# Mutations in a minibinder against an Oceanithermus Fur protein

The surface covered by the binder comprised an exposed β-strand and a neighbouring helix of the ferric uptake regulator (Fur family) from Oceanithermus. In the starting model, the fourth strand of the 63-residue binder paired with that strand, and its first helix lay against the target helix. All structures and outcomes below were computed, and none was measured experimentally.

Target sequence: MEVPGLERRFRERGLRRTPQRVAVWSDFADHPGSTIREAAARLQRAGIGQATVYRAVRALEEAGLIVRFAAPHEEVRFAAVLDHAHLLVCERCGHVEPLQECGLRAYEAELARRSRFRVRGHTLIVYGLCPECQESP

Starting binder: MLYIYIFPYKDGVEIIIKDSDDKELYVAEGKDFDEIMDKLIEFLEKNPVDFFQIDLFLDRERQ

Folding the sequences together gives this model.
Amino acid sequence: MEVPGLERRFRERGLRRTPQRVAVWSDFADHPGSTIREAAARLQRAGIGQATVYRAVRALEEAGLIVRFAAPHEEVRFAAVLDHAHLLVCERCGHVEPLQECGLRAYEAELARRSRFRVRGHTLIVYGLCPECQESP
Amino acid sequence: MLYIYIFPYKDGVEIIIKDSDDKELYVAEGKDFDEIMDKLIEFLEKNPVDFFQIDLFLDRERQ
């Protein structure tokens, strides 16, 4: 599946675009909140081994194309990002969904104006409880 | 890459900054979110990075 802008992002991040890296990125885009084990199980059917998935995850994370977030006492989970991501994550069950409209864009501009560093990207993850977990006794 | 953890409590805000190897680089508290963001900007001026991630944890109790 061709994702608009993905080739440009790989190039901008200095990451060689390989079919395996694209496949891994796409799997986390289709299944946000997956572990590496879960992604590897799905990708095995496409002939991509677990070691390849692990190496791709490390490269993609260092380049800012996937993000990690913790679940209590569980494996680290990931989601794909293209430019910047604003995510809501349930602390209890690990459910992930996009954060609708937030004001961080304005704050990012303020950060850039108030500091001398160059920001090329950011991710915001807000942790809370999903509606279903709020209803659990 | 930097991982920035922000914990707004009822009586203040805590920030923890770690590198990709989970090494704790900075810990501070402030009275509100604006003060913590000022501290974050100061840290980033001294430690430039291309990418960072902010994890915001609402409704946490102090340990």

Each trial was compared with the working design, the best obtained up to that point. Mutations always refer to the binder.

## Trial 1: Q53Y

Gln53, in the binder's pairing strand, hydrogen-bonded to the backbone of target Arg68 and rested on Thr123 and Ile125. Introducing Q53Y was predicted to weaken binding. The variant could not be placed reliably, perhaps because a rigid ring suited this site poorly.

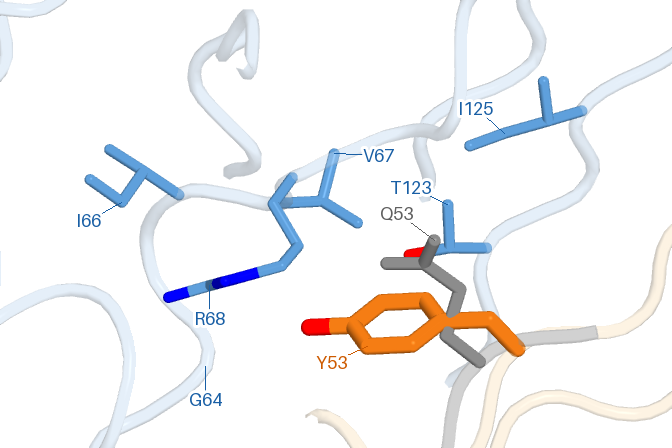
Q53Y (old side chain gray, new orange) beside target Arg68, Thr123 and Ile125 (blue). Each close-up shows one of several predicted models, with close polar atoms joined by dashes; the text goes by what most predictions agree on, which may be fewer bonds.

## Trial 2: Q53R

The same glutamine was changed to arginine. The binder bearing Q53R was predicted to engage the target more tightly and became the working design. Arg53 kept the glutamine's contacts and added a hydrogen bond to target Tyr127, plausibly through its longer reach. Binder Glu45 also gained a salt bridge to Arg114.

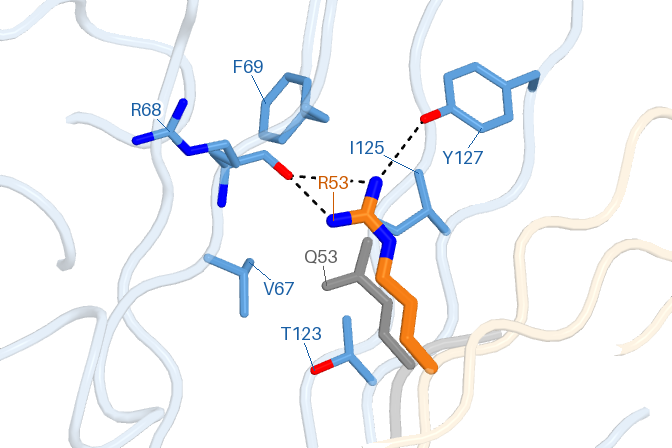
Q53R with target Arg68, Thr123, Ile125 and Tyr127.

## Trial 3: D38Y and F51R

Helical Asp38 had no persistent contact in the working design, while strand residue Phe51 touched target Arg13, Arg120 and Gly121. The paired change helped predicted binding and was carried forward. Tyr38 packed against target Tyr107, and Arg51 formed salt bridges with Glu12 and Asp83, despite lying near Arg8 and Arg9. Either the aromatic packing or the charge pairing could have been responsible.

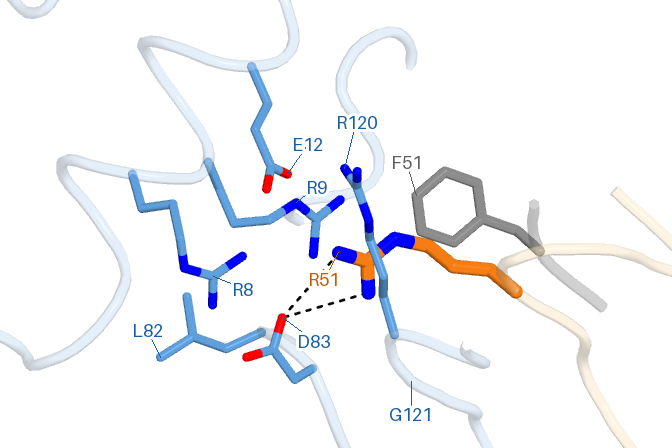
F51R among target Arg8, Arg9, Glu12 and Asp83.

## Trial 4: F52N and D55T

On the binder strand, Phe52 contacted target Leu111, Val119 and His122, and Asp55 hydrogen-bonded to Tyr127. The predicted affinity with F52N and D55T trailed far behind that of the working design. No dependable complex emerged. Removing a ring from a largely nonpolar site was a plausible cause, although the loss of Asp55 may also have mattered.

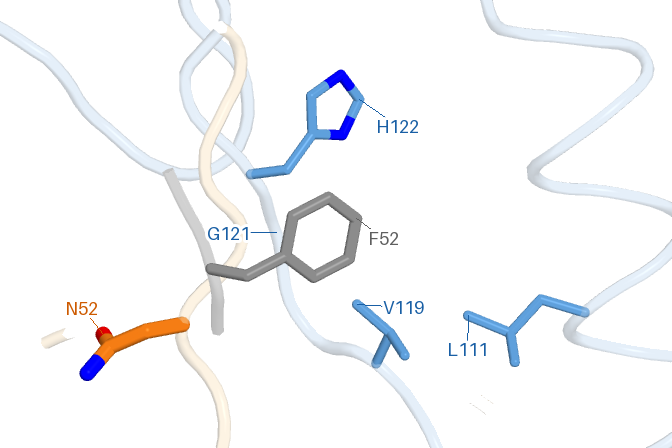
F52N, laid onto the earlier design's pose, with target Leu111, Val119 and His122.

## Trial 5: I41E and D50N

Helical Ile41 sat against target Tyr107, Glu110, Leu111 and Arg114, and loop residue Asp50 made backbone hydrogen bonds with Arg120 and Gly121. Together, I41E and D50N strongly destabilized the modelled complex. The binder's position became uncertain, possibly because a carboxylate beside Leu111 and Glu110 was costly; D50N was not assessed separately.

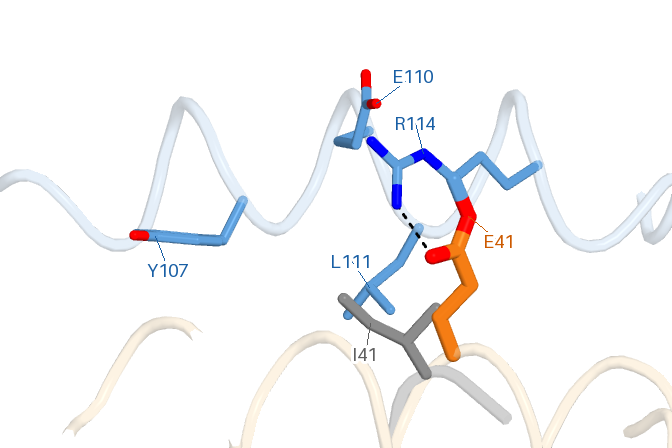
I41E facing target Tyr107, Glu110, Leu111 and Arg114.

## Trial 6: I41A and L56R

Ile41 was changed again, alongside strand residue Leu56, which touched target Val126 and paired with the backbone of Ile125 and Tyr127. With I41A and L56R introduced, binding was expected to weaken greatly. No convincing arrangement was found. Alanine probably left a gap between the helices, and arginine brought charge to a nonpolar contact; either could have sufficed.

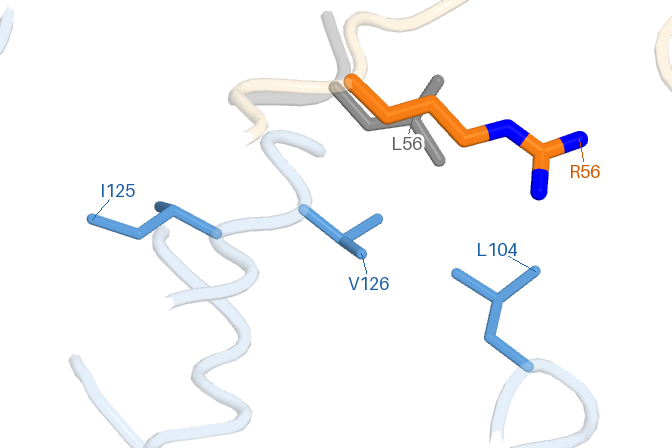
L56R near target Leu104, Ile125 and Val126.

## Trial 7: R53K and I54L

Binder Arg53 bonded to the backbone of target Arg68, while its neighbour Ile54 touched Leu124 and paired with Thr123 and Ile125. The binder bearing R53K and I54L engaged the target less tightly in the model. Both new residues kept these contacts, and Lys53 added Val67, although binder Arg51 no longer touched Arg9. These small differences did not clearly explain the result.

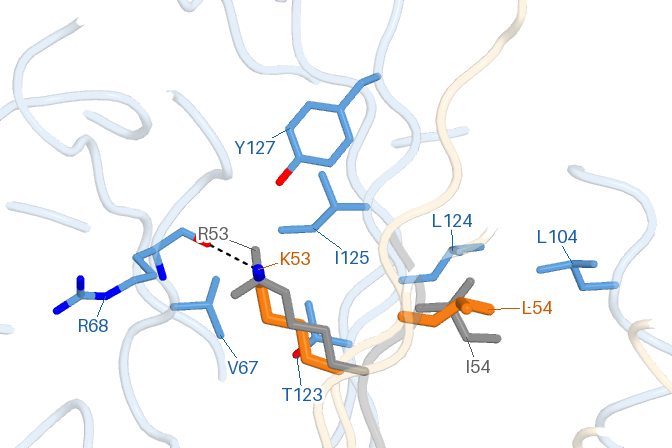
R53K and I54L with target Val67, Arg68, Leu124 and Ile125.

## Trial 8: D34E and F52L

Helical Asp34 hydrogen-bonded to target Tyr107, and Phe52 occupied the site formed by Leu111, Val119 and His122. The D34E and F52L change hurt predicted binding severely. The docking was unresolved. Because leucine is also nonpolar, the site may have needed a ring's size and shape, but the longer acid at position 34 could equally have been at fault.

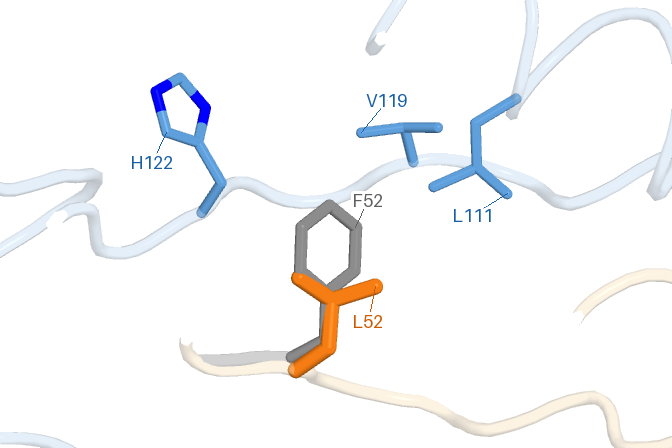
F52L with target Leu111, Val119 and His122.

## Trial 9: I41V

Ile41, which spanned target Tyr107, Glu110, Leu111 and Arg114, was shortened by one carbon. The computed affinity conferred by I41V fell below that of the working design. Val41 retained only Leu111 and Arg114, and the salt bridge from binder Arg51 to Asp83 disappeared. Isoleucine's extra reach apparently helped fill the space between the helices.

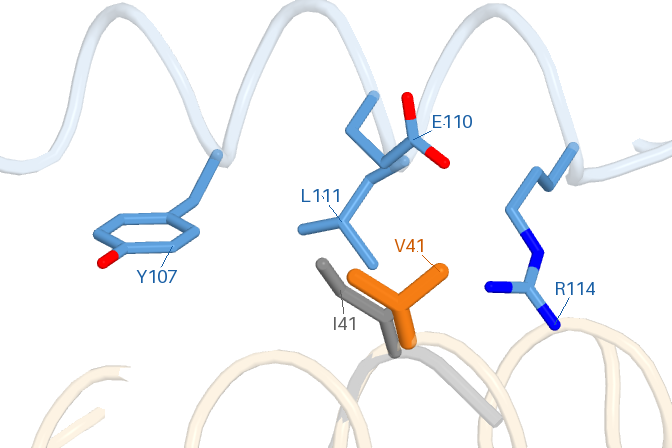
I41V against target Tyr107, Glu110, Leu111 and Arg114.

## Trial 10: R53W

Arg53 lay across target Thr123 and Ile125 and reached the Arg68 backbone. The predicted outcome of R53W was a greatly destabilized complex. As with tyrosine, no reliable placement was obtained, suggesting that this position accommodated flexible chains better than bulky rings.

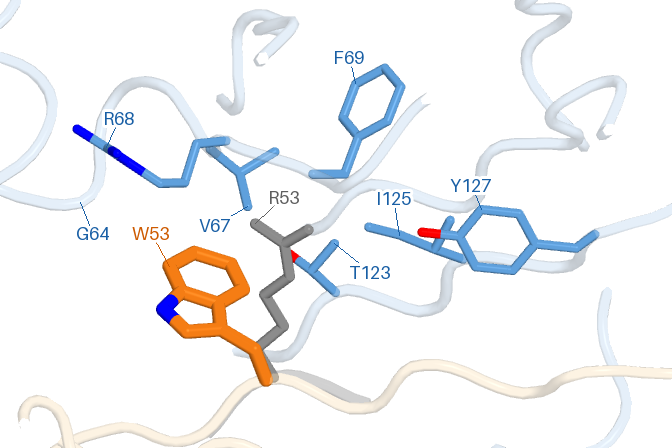
R53W near target Arg68, Thr123, Ile125 and Tyr127.

## Trial 11: I54F

The side chain of binder Ile54 rested on target Leu124. Introducing I54F was expected to weaken binding. Phe54 reached Leu104 and His122 as well, but binder Asp50 lost its backbone bond to Gly121 and Arg51 its salt bridge to Asp83. The larger side chain may have disturbed the start of the paired strand.

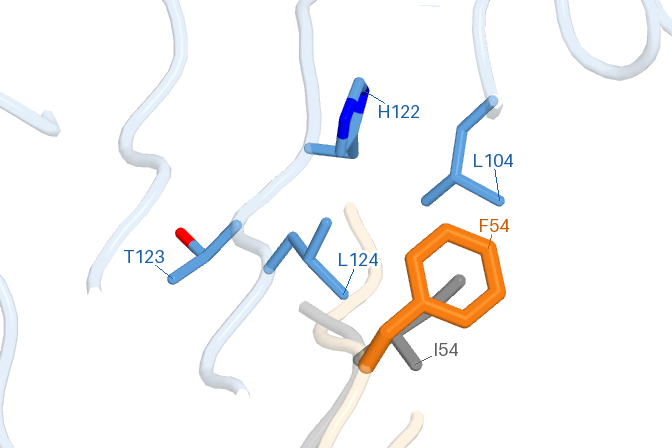
I54F with target Leu104, His122 and Leu124.

## Trial 12: D34F and R60H

Binder Asp34 hydrogen-bonded to target Tyr107, and Arg60, in the loop after the pairing strand, formed a salt bridge with Glu91. The binder bearing D34F and R60H was predicted to engage far less tightly. It adopted no trustworthy orientation. Phenylalanine cannot supply that hydrogen bond and histidine is mostly uncharged, so either loss may have contributed.

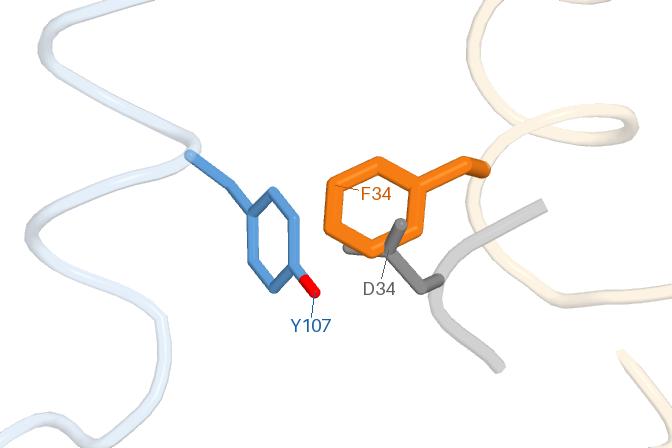
D34F beside target Tyr107.

## Trial 13: R53S

Arg53, the binder's link to the backbone of target Arg68, was replaced with serine. The R53S change hurt modelled binding badly. The complex was poorly defined. Serine was presumably too short to reach Arg68 or cover Thr123 and Ile125, so polarity alone seemed insufficient.

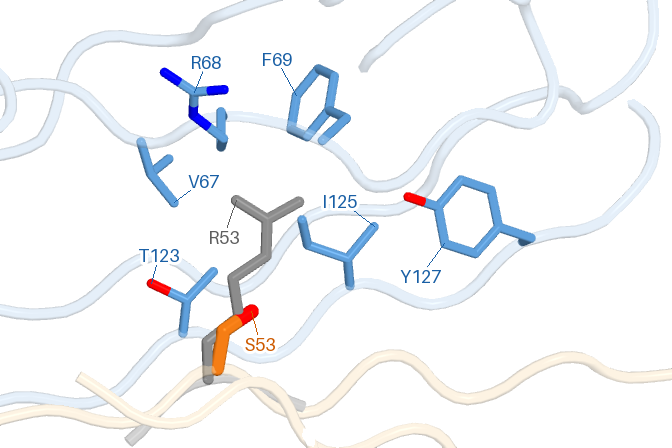
R53S with target Arg68, Thr123 and Ile125.

## Trial 14: L44D

Leu44, on the binder helix, touched target Leu111. The expected affinity conferred by L44D lagged far behind that of the working design. No credible binding mode remained, probably because a short, charged side chain was unfavourable against a hydrophobic partner.

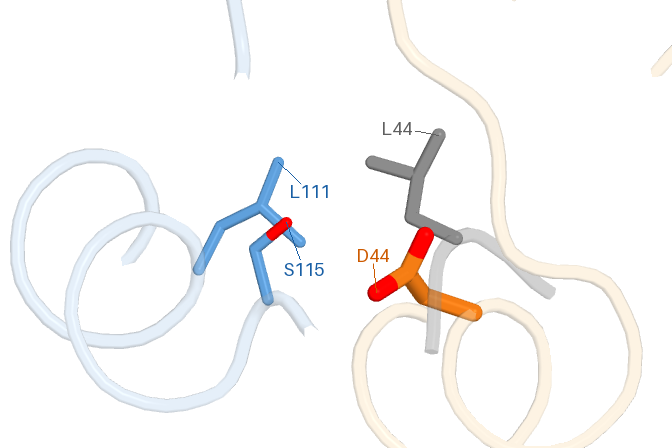
L44D near target Leu111 and Ser115.

## Trial 15: P48L

Pro48, in the loop preceding the binder's pairing strand, lay against target Phe117. P48L destabilized the computed complex. Leu48 kept that contact, but binder Met37 lost Leu104, and Arg51 lost Arg9 and Asp83. Proline's restricted backbone may have helped position the adjoining segments.

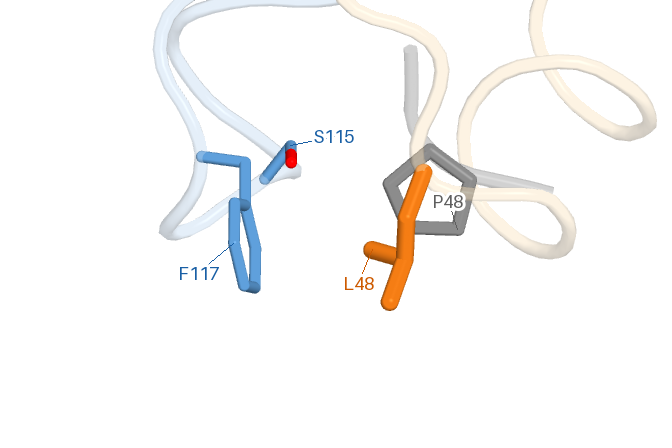
P48L beside target Ser115 and Phe117.

## Trial 16: F52H

Binder Phe52, in contact with target Leu111, Val119 and His122, was now changed alone. With F52H introduced, binding was predicted to weaken. His52 hydrogen-bonded to Tyr107 but lost Leu111 and Val119, while binder Asp34 lost its hydrogen bond to Tyr107 and Tyr38 its packing there. The smaller, more polar ring probably filled the site less well.

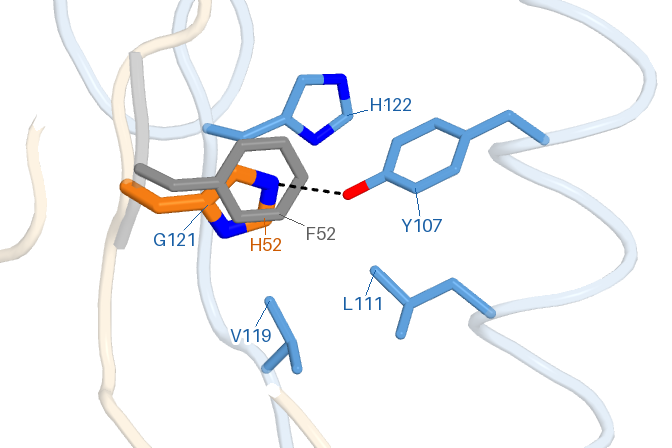
F52H with target Tyr107, Leu111, Val119 and His122.

## Trial 17: M37R and D55E

Helical Met37 contacted target Leu104 and Tyr107, and strand residue Asp55 bonded to Tyr127. The binder bearing M37R and D55E engaged far less tightly in the prediction. Its location on the target was indeterminate. Charge at the nonpolar Met37 site was a plausible cause, though the lengthened acid could not be excluded.

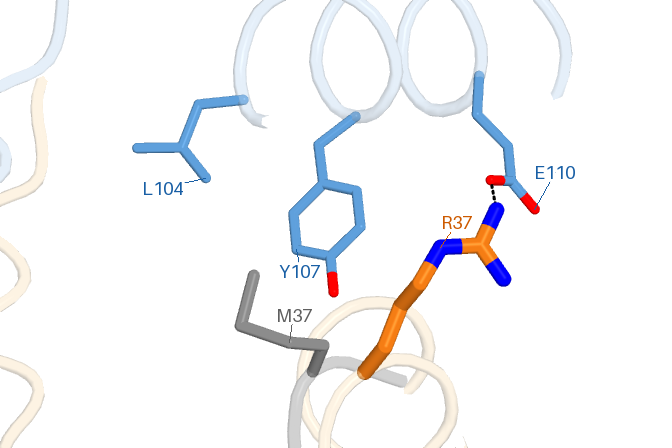
M37R near target Leu104, Tyr107 and Glu110.

## Trial 18: I41V and I54V

Binder Ile41 lay against the target helix around Leu111, and Ile54 against Leu124. The double change to valine hurt predicted binding. Val41 touched only Leu111 and Ser115, whereas Val54 kept its contacts and added Leu104. Since I41V alone had also been unfavourable, the effect of I54V remained unclear.

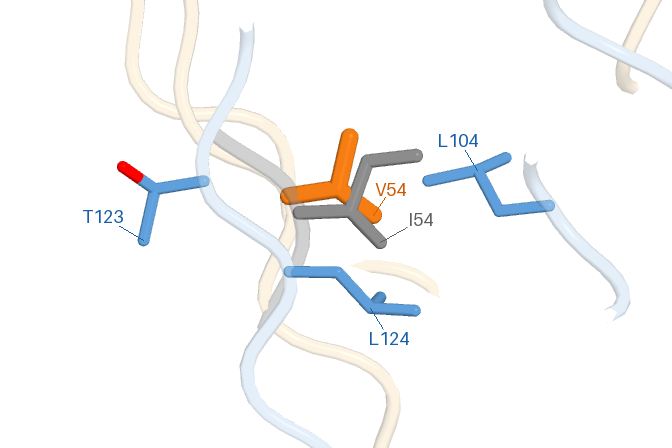
I54V with target Leu104, Thr123 and Leu124.

## Trial 19: L44M and F52Y

Binder Leu44 and Phe52 both touched target Leu111, and Phe52 also met Val119 and His122. The predicted affinity conferred by L44M and F52Y far exceeded that of the working design, and both were retained. Met44 kept the Leu111 contact. Tyr52 exchanged Leu111 for Leu104 and Glu108, forming a hydrogen bond with the latter. A hydroxyl that added a polar bond while preserving the ring offered a likely explanation, but neither mutation was tried alone.

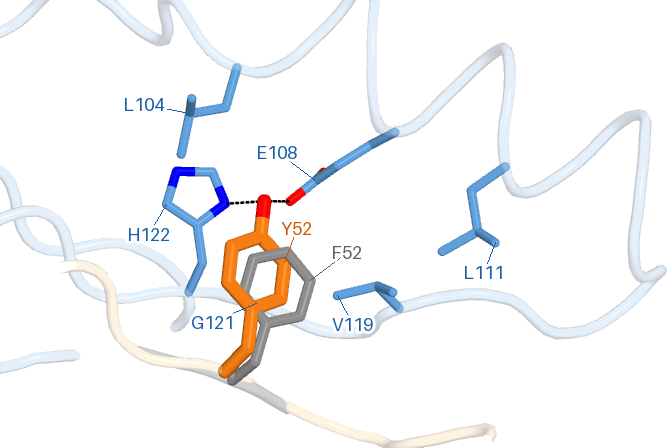
F52Y among target Leu104, Glu108, Val119 and His122.

## Final design

The best design carried D38Y, L44M, F51R, F52Y and Q53R. Its interface was modelled with confidence, and it was predicted to bind far better than the starting binder.

Final binder: MLYIYIFPYKDGVEIIIKDSDDKELYVAEGKDFDEIMYKLIEFMEKNPVDRYRIDLFLDRERQ

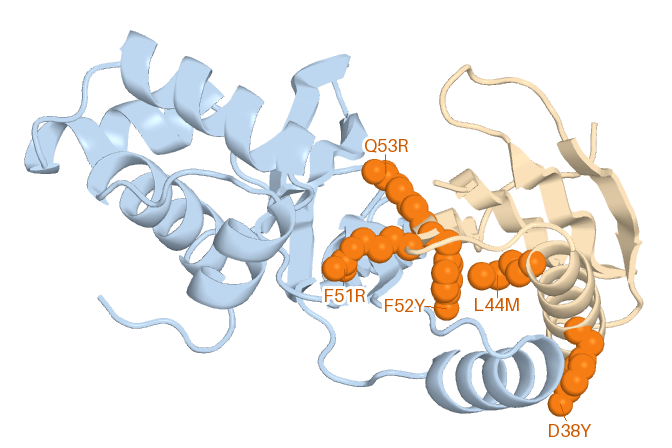
The final complex, with the target pale blue, the binder pale orange and the side chains that differ from the start as orange spheres.

## What the predictions favoured

The interface rested on backbone pairing of binder residues 52, 54 and 56 with target Thr123, Ile125 and Tyr127. The predictions favoured a six-membered aromatic ring at 52, with tyrosine able to reach Glu108, and a long, flexible hydrogen-bond donor at 53, preferably arginine. Isoleucine was preferred at 41 and 54, and proline at 48. Nonpolar side chains at 37, 44 and 56 matched target Tyr107, Leu111 and Val126, respectively.

Around this core, the best model placed binder Asp34 and Tyr38 against target Tyr107, Asp55 against Tyr127, and Asp50, Arg51 and Arg60 in salt bridges with Arg120, Asp83 and Glu91. Their individual importance was not isolated.

The predictions argued against aromatic or very short residues at 53, shortening at 41, phenylalanine at 54, histidine at 52 and aspartate at 44. Paired mutations suggested, less firmly, avoiding charge at 37, 41 and 56 and non-aromatic residues at 52.